# Fitting a minibinder to an outer membrane efflux protein

A tyrosine sat midway along a helical binding site, with greasy side chains beside it and charged ones farther out. It belonged to the target, an outer membrane efflux protein from Anaerovirgula multivorans.

Target sequence: MSITILIYPSVEISVRKAYMDMIDAYESVVMLEQTERQLQKAYDVTRVKYENGLGTNIELLEIVNQLKEIKLNKSKAQLGYNLANKQFEISYGVGLSSTP

Starting minibinder, 79 residues: MSKKELKKEFKKIEKKAKKLIKKLEKSGFSREEIIAELYYAAKAKYGKIVEESDDEEEVENAVILFALINKFLQEEKEQ

Backbone model:
Amino acid sequence: MSITILIYPSVEISVRKAYMDMIDAYESVVMLEQTERQLQKAYDVTRVKYENGLGTNIELLEIVNQLKEIKLNKSKAQLGYNLANKQFEISYGVGLSSTP
Amino acid sequence: MSKKELKKEFKKIEKKAKKLIKKLEKSGFSREEIIAELYYAAKAKYGKIVEESDDEEEVENAVILFALINKFLQEEKEQ
Repeated sequence: MSITILIYPSVEISVRKAYMDMIDAYESVVMLEQTERQLQKAYDVTRVKYENGLGTNIELLEIVNQLKEIKLNKSKAQLGYNLANKQFEISYGVGLSSTP
Repeated sequence: MSKKELKKEFKKIEKKAKKLIKKLEKSGFSREEIIAELYYAAKAKYGKIVEESDDEEEVENAVILFALINKFLQEEKEQ
């Protein structure tokens, strides 16, 4: 048994895993964008209701908090997607372009 | 394929994709819809190679091209 055998399977899995990670990251961003749009619409409706005396500020604050969480999660997902693409580009673009 | 040939192939794809994006926008599709469709087309094409090919070089080249296409699509989405 040699270290070469252990290293070789890890490199091969890494390439296929990198592909799957890029897919997962992108589709997470898309899902969070859809959720954000839905919450933004809910915020807009709730805000109009509140401004016209038909709702509570507690309802509005709940949606604002949810929007903050979704925007943060979307930013994290976008960063993860950009890093996955950049990491892959460095690993194999480095082999294609200028740095090993 | 060599590294130089992969970059050349990507540039051909990039040119075709830019033309297609403009054409579809004129037909009434949103940029977001177009980018999503291009993403899933690339996923289908290169995902088949990644899942089915026994040729490690072919798989690596497919993943490299897919990664370049993803980067391009994200840039086009953000403008």

All structures and binding effects described here were predicted by a model, not measured in a laboratory.

That tyrosine was target Y19. The binder's second helix lay along it and target I23, Y26 and E27, while the third reached across to target F88, E89 and Y92. At each step, a script made two mutations in the incumbent, the best design so far.

## 1. Y40F and K77E

With Y40F and K77E, the design ranked lower than the start. Binder Y40, on helix 2, had only grazed target E27, while binder K77, on helix 3, had formed a salt bridge with target E33. The variant had no reliable pose, but turning that bridge into a pair of acids was a plausible cost.

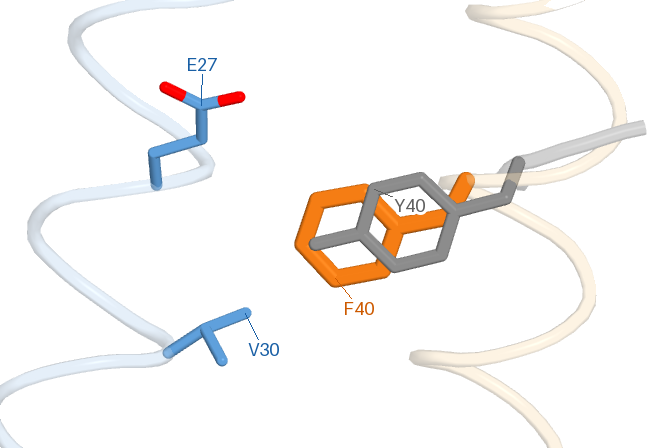
Y40F beside target E27 and V30, with the old side chain gray, the new one orange and target residues blue. Each close-up shows one of several predicted models, with close polar atoms joined by dashes; only those that persist from model to model count as bonds in the text.

## 2. Y39Q and K71Q

Y39Q and K71Q made predicted binding far weaker. The helix 2 tyrosine had rested against target Y26 and E27, and the helix 3 lysine had paired with target E89. Glutamine offered neither a ring nor a charge, which may explain why the binder could no longer be placed with confidence.

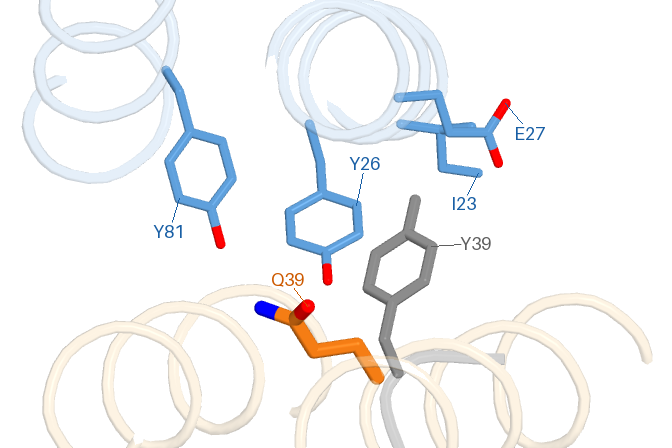
Y39Q, overlaid on the earlier pose, near target I23, Y26, E27 and Y81.

## 3. E56R and V63F

The predicted effect of E56R and V63F, both on helix 3, was neutral. Arginine removed a like-charge pairing with target E12 and leaned on target V11. Phenylalanine kept valine's contacts with target V15, Y19 and F88, adding A18, M22 and Y92. Losses elsewhere, including binder V59 against target R16, may have offset these gains.

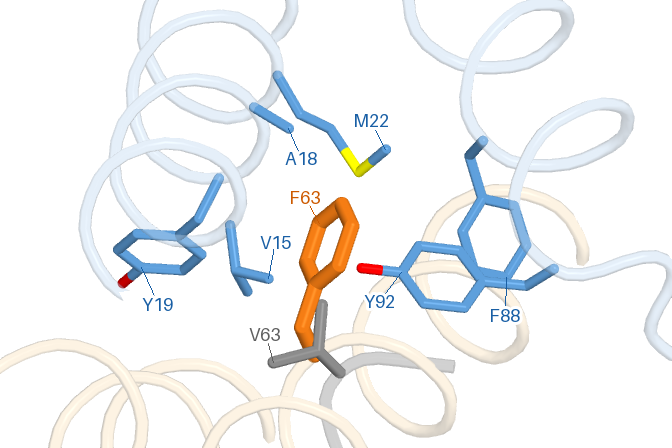
V63F among target V15, A18, Y19, M22, F88 and Y92.

## 4. K3L and E78Q

K3L and E78Q left the ranking about the same. Binder K3, on helix 1, had just brushed target G95, and the leucine made no lasting contact. Position 78, on helix 3, had no steady partner in either form, so there was probably little to gain or lose.

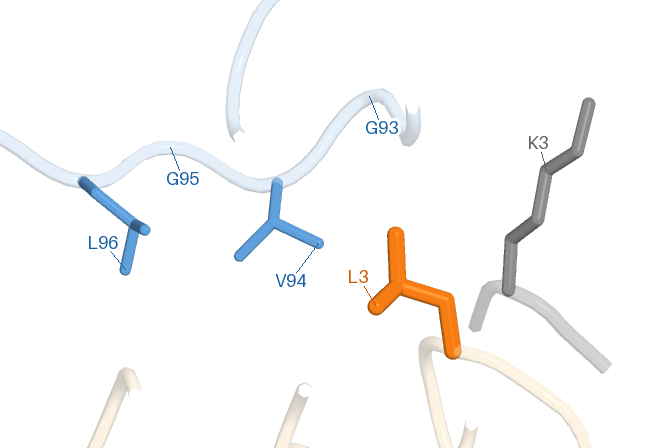
K3L near target G93, V94, G95 and L96.

## 5. K3I and K43E

K3I with K43E was computed to be strongly unfavorable. Binder K43, on helix 2, had lain against target I23, bridged to E27 and made a backbone hydrogen bond with Y19. No dependable pose remained. Since position 3 had tolerated leucine, the likelier cause was the new acid facing target E27.

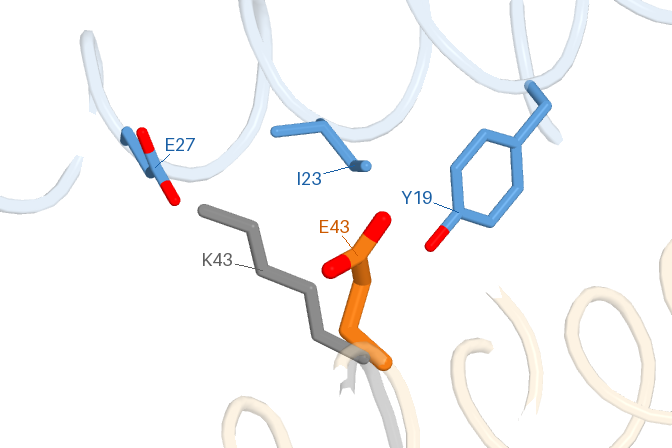
K43E, overlaid on the earlier pose, with target Y19, I23 and E27.

## 6. V50Y and I64L

V50Y and I64L underperformed badly in silico. The helix 2 valine had touched target Y19 and made a backbone hydrogen bond with R16, while the helix 3 isoleucine had covered target F88 and Y92. A bulky ring or altered branching could have spoiled the fit, but the pose was too uncertain to tell.

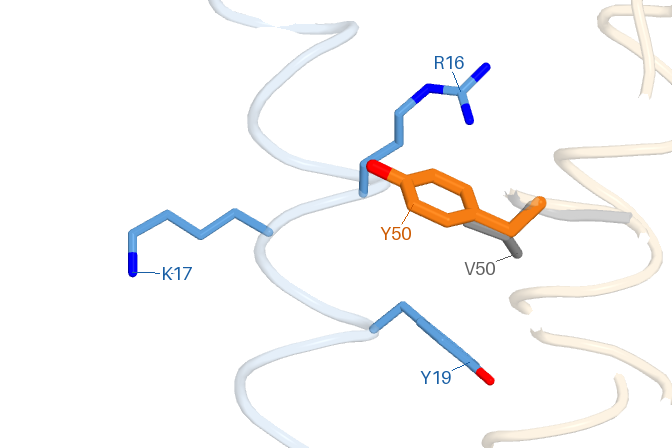
V50Y, overlaid on the earlier pose, beside target R16, K17 and Y19.

## 7. E33D and Y39F

With E33D and Y39F, both on helix 2, the design ranked far higher and became the incumbent. Binder E33 had lacked a steady partner, whereas the shorter aspartate formed a salt bridge with target R37. Without its hydroxyl, the ring at 39 moved from target Y26 and E27 to M22, I23 and Y26, a greasier setting suited to phenylalanine.

The pose shifted too, bringing binder A36 against target V30 and binder Y40 against target E27. Either mutation, or both, could have driven the gain.

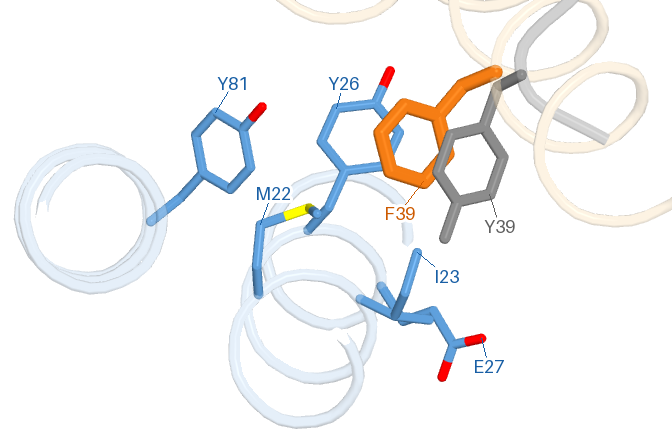
Y39F among target M22, I23, Y26, E27 and Y81.

## 8. D33Y and G47Y

Predicted binding was much weaker after D33Y and G47Y. The first removed the acid paired with target R37. The second put a large ring on helix 2 where glycine had skimmed target Y19. Lost charge and crowding were both plausible, though no trustworthy pose emerged.

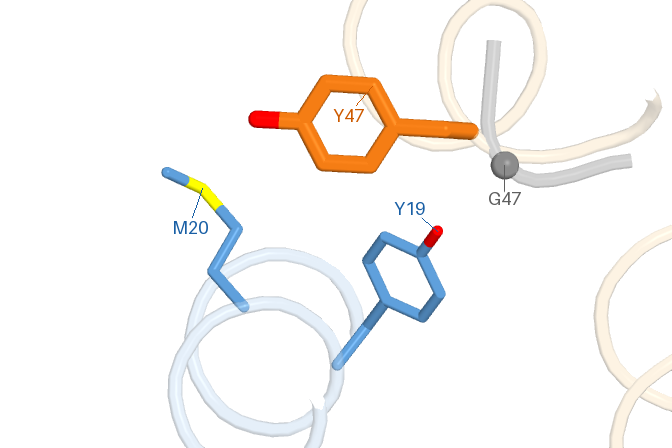
G47Y, overlaid on the earlier pose, near target Y19 and M20.

## 9. K43G and G47E

K43G and G47E had a large negative predicted effect. Glycine could not replace the lysine's contact with target I23 or its bridge to E27, and may have loosened helix 2. Glutamate added bulk and charge near target Y19. The binder's placement was again uncertain.

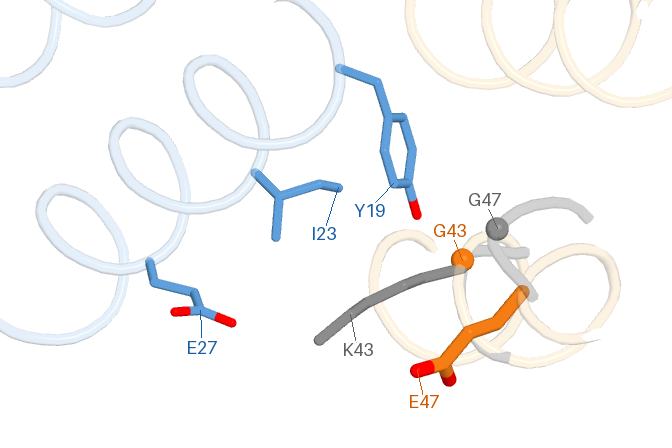
K43G and G47E, overlaid on the earlier pose, with target Y19, I23 and E27.

## 10. E51D and E52D

E51D and E52D ranked far lower than the incumbent. On helix 2, binder E51 had rested on target Y19 and made a backbone hydrogen bond with R16, which binder E52 grazed. Neither aspartate held a contact, and the pose shifted, separating binder F39 from target M22. Charge was unchanged, so shorter reach or aspartate's poorer fit in helices may have mattered.

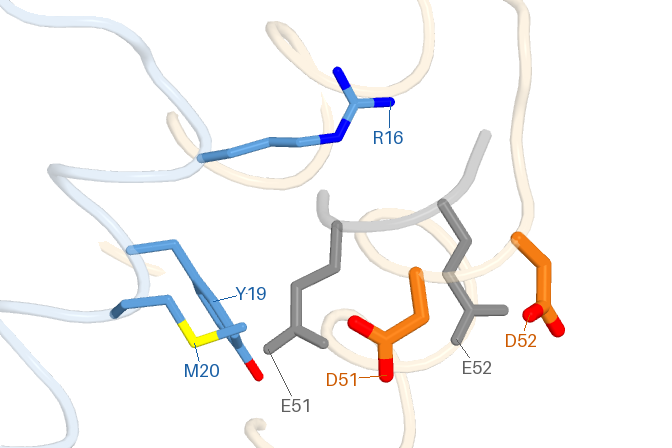
E51D and E52D near target R16, Y19 and M20.

## 11. F39Y and E51Y

F39Y and E51Y were computed to be highly unfavorable. One returned a hydroxyl to the ring lying against target M22, I23 and Y26, and the other replaced the glutamate beside target R16 and Y19. Without a credible pose, there were no new contacts to explain the drop.

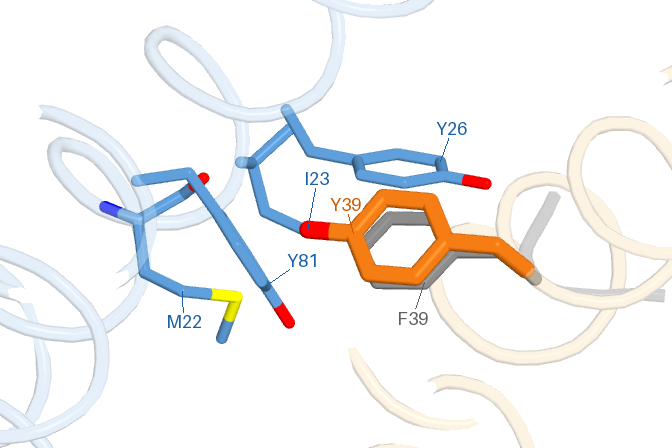
F39Y, overlaid on the earlier pose, among target M22, I23, Y26 and Y81.

## 12. E52Q and E56D

E52Q and E56D outperformed the incumbent in silico, and both were kept. Glutamine grazed target R16 just as glutamate had. Binder position 56, previously without a steady contact, now put an acid near target E12, normally a liability. Binder A67 gained packing against target F88, but the contacts did not clearly explain the improvement.

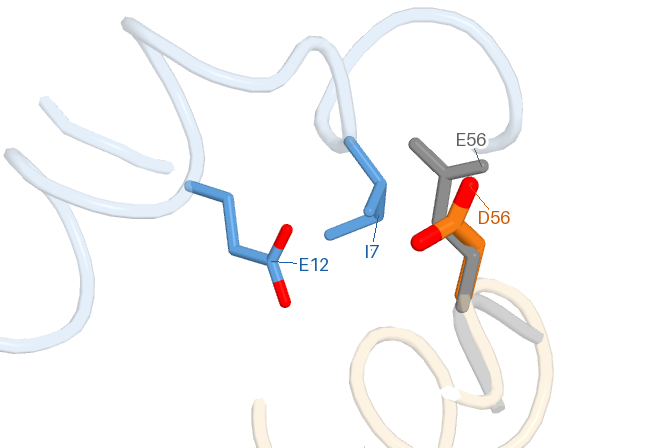
E56D near target I7 and E12, with the old binder overlaid on the new pose.

## 13. V63M and A67Q

V63M and A67Q, both on helix 3, left predicted binding far weaker. Methionine kept valine's partners, target V15, F88 and Y92. Alanine had nestled against target F88 and Y92, whereas glutamine gave up Y92 and hydrogen-bonded to target N85 and E89. Binder F66 also lost target F88. The new bonds perhaps failed to repay the disturbed packing.

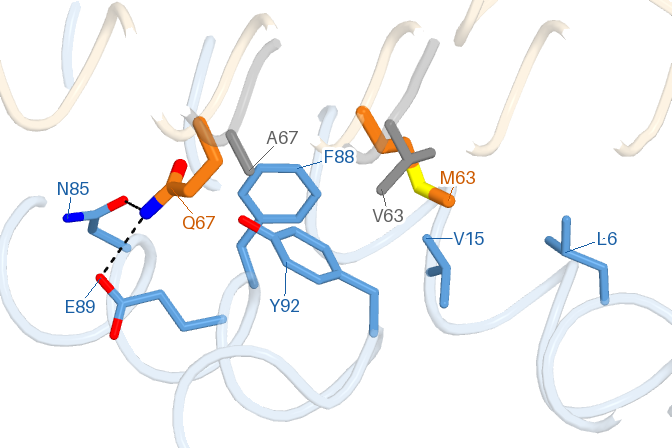
V63M and A67Q with target L6, V15, N85, F88, E89 and Y92.

## 14. E51D and I64R

The predicted effect of E51D and I64R was strongly negative. Aspartate again let go of target R16 and Y19. Arginine kept isoleucine's contact with target L96 but brought charge into a greasy area. The pose shifted, and binder F39, V63 and F66 lost target M22, Y92 and F88, respectively. Two poor results now cast suspicion on E51D, though it was never tried alone.

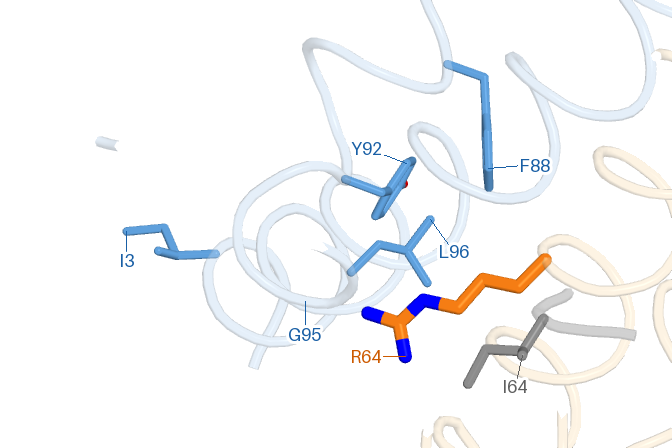
I64R near target I3, F88, Y92, G95 and L96.

## 15. V63M and N70V

V63M with N70V ranked higher, giving a new incumbent. In a shifted pose, methionine kept target V15 and F88, left Y92, and reached L6 and Y19. Farther along helix 3, valine traded asparagine's hydrogen bonds with target Y81 and N85 for packing against target Y26 and Y81, rings that plausibly suited a nonpolar neighbor.

Because V63M appeared here as well, A67Q became the likelier cause of the drop in step 13.

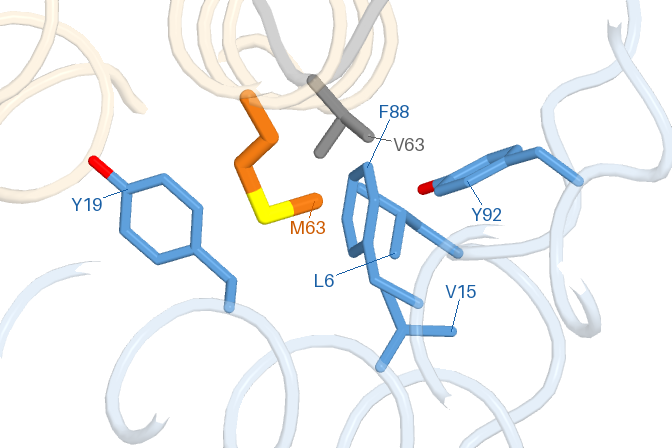
V63M among target L6, V15, Y19, F88 and Y92.

## 16. D56E and V70L

D56E and V70L performed about level with the incumbent in silico and were not kept. Glutamate stayed near target E12 but lost aspartate's contact with target L6. Leucine retained target Y26 and Y81 and added I23, while binder E60 lost hydrogen bonds to target T4 and the I5 backbone. The changes may have canceled out.

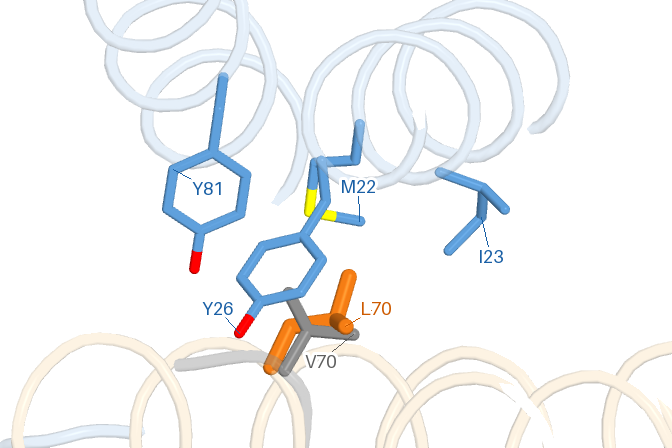
V70L beside target M22, I23, Y26 and Y81.

## 17. Y40L and E57H

Y40L and E57H were computed to be unfavorable. The tyrosine had lain across target E27 and V30, and the helix 3 glutamate had hydrogen-bonded to target S2. Neither replacement found a steady partner. Binder V59 and E60 also lost contacts with target L6 and T4, suggesting a looser hold on the target's N-terminal loop.

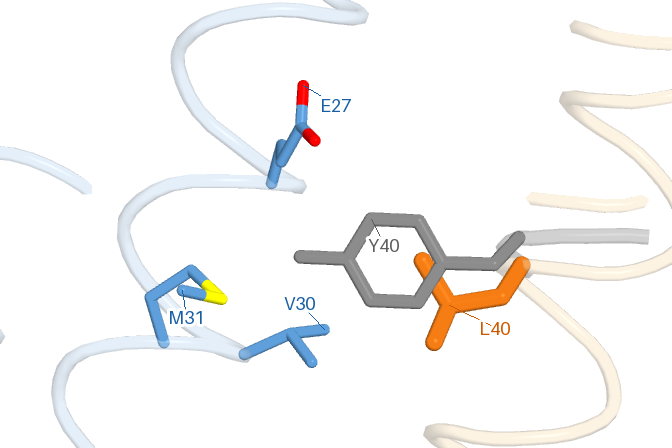
Y40L near target E27, V30 and M31.

## 18. D33E and Q74G

Predicted binding was essentially unchanged by D33E and Q74G, so the incumbent stayed. The salt bridge from binder position 33 to target R37 faded to a glancing touch. On helix 3, glycine lost glutamine's hydrogen bond with target Q78 and most of its contact with Y26. Either these interactions mattered little, or a new hydrogen bond from binder K3 to the target Y92 backbone compensated.

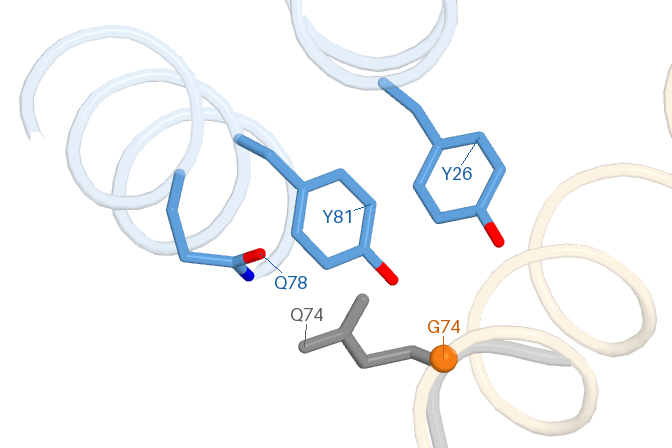
Q74G near target Y26, Q78 and Y81.

## 19. F39Y and D56E

F39Y and D56E ranked lower. Tyrosine gained a hydrogen bond to target E27 but left target I23, and glutamate again lost target L6. Since D56E had been part of a neutral pair, the likelier problem was the hydroxyl drawing the ring away from its hydrophobic seat.

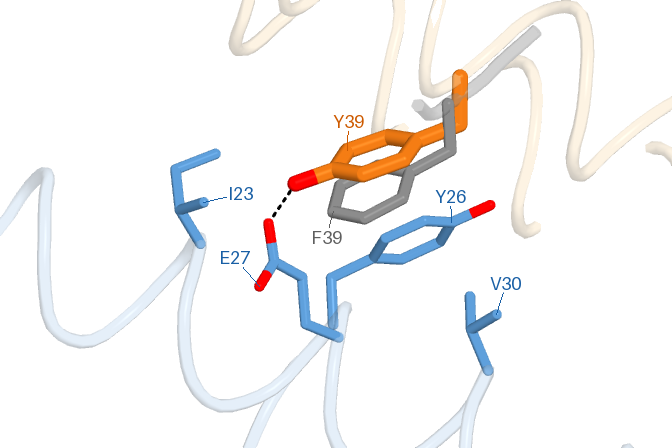
F39Y beside target I23, Y26, E27 and V30.

## What the target wanted

The best design came from step 15 and carried E33D, Y39F, E52Q, E56D, V63M and N70V. It ranked far higher than the start, with a confidently predicted interface.

Final sequence: MSKKELKKEFKKIEKKAKKLIKKLEKSGFSREDIIAELFYAAKAKYGKIVEQSDDDEEVENAMILFALIVKFLQEEKEQ

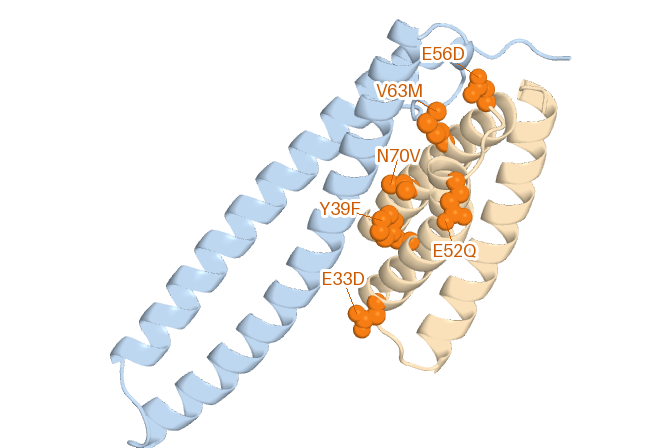
The final complex, with the target pale blue, the binder pale orange and side chains that differ from the start as orange spheres.

The predictions favored a hydrophobic center. Binder position 39 did best as phenylalanine against target I23 and Y26. On helix 3, binder M63, I64, F66 and a small A67 covered the patch around target Y19, M22, F88 and Y92. Position 63 accepted several nonpolar sizes, and valine or leucine at 70 suited target Y26 and Y81.

Around that center, the favored designs kept complementary charges: binder K43, K71 and K77 faced target E27, E89 and E33, while binder E32 and D33 faced target R37, although the D33 bridge appeared dispensable. They also kept tyrosine at binder position 40, and glutamates at 57 and 60 to hydrogen-bond with the target's N-terminal loop.

Because mutations came in pairs, the cautions about single binder positions remained inferences. The predictions argued against removing the lysine at 43, adding bulk at 47 or 50, shortening the glutamate at 51, and putting polar or charged groups at 39, 64 or 67. In the center of this site, they tended to prefer snug nonpolar packing over an extra hydrogen bond.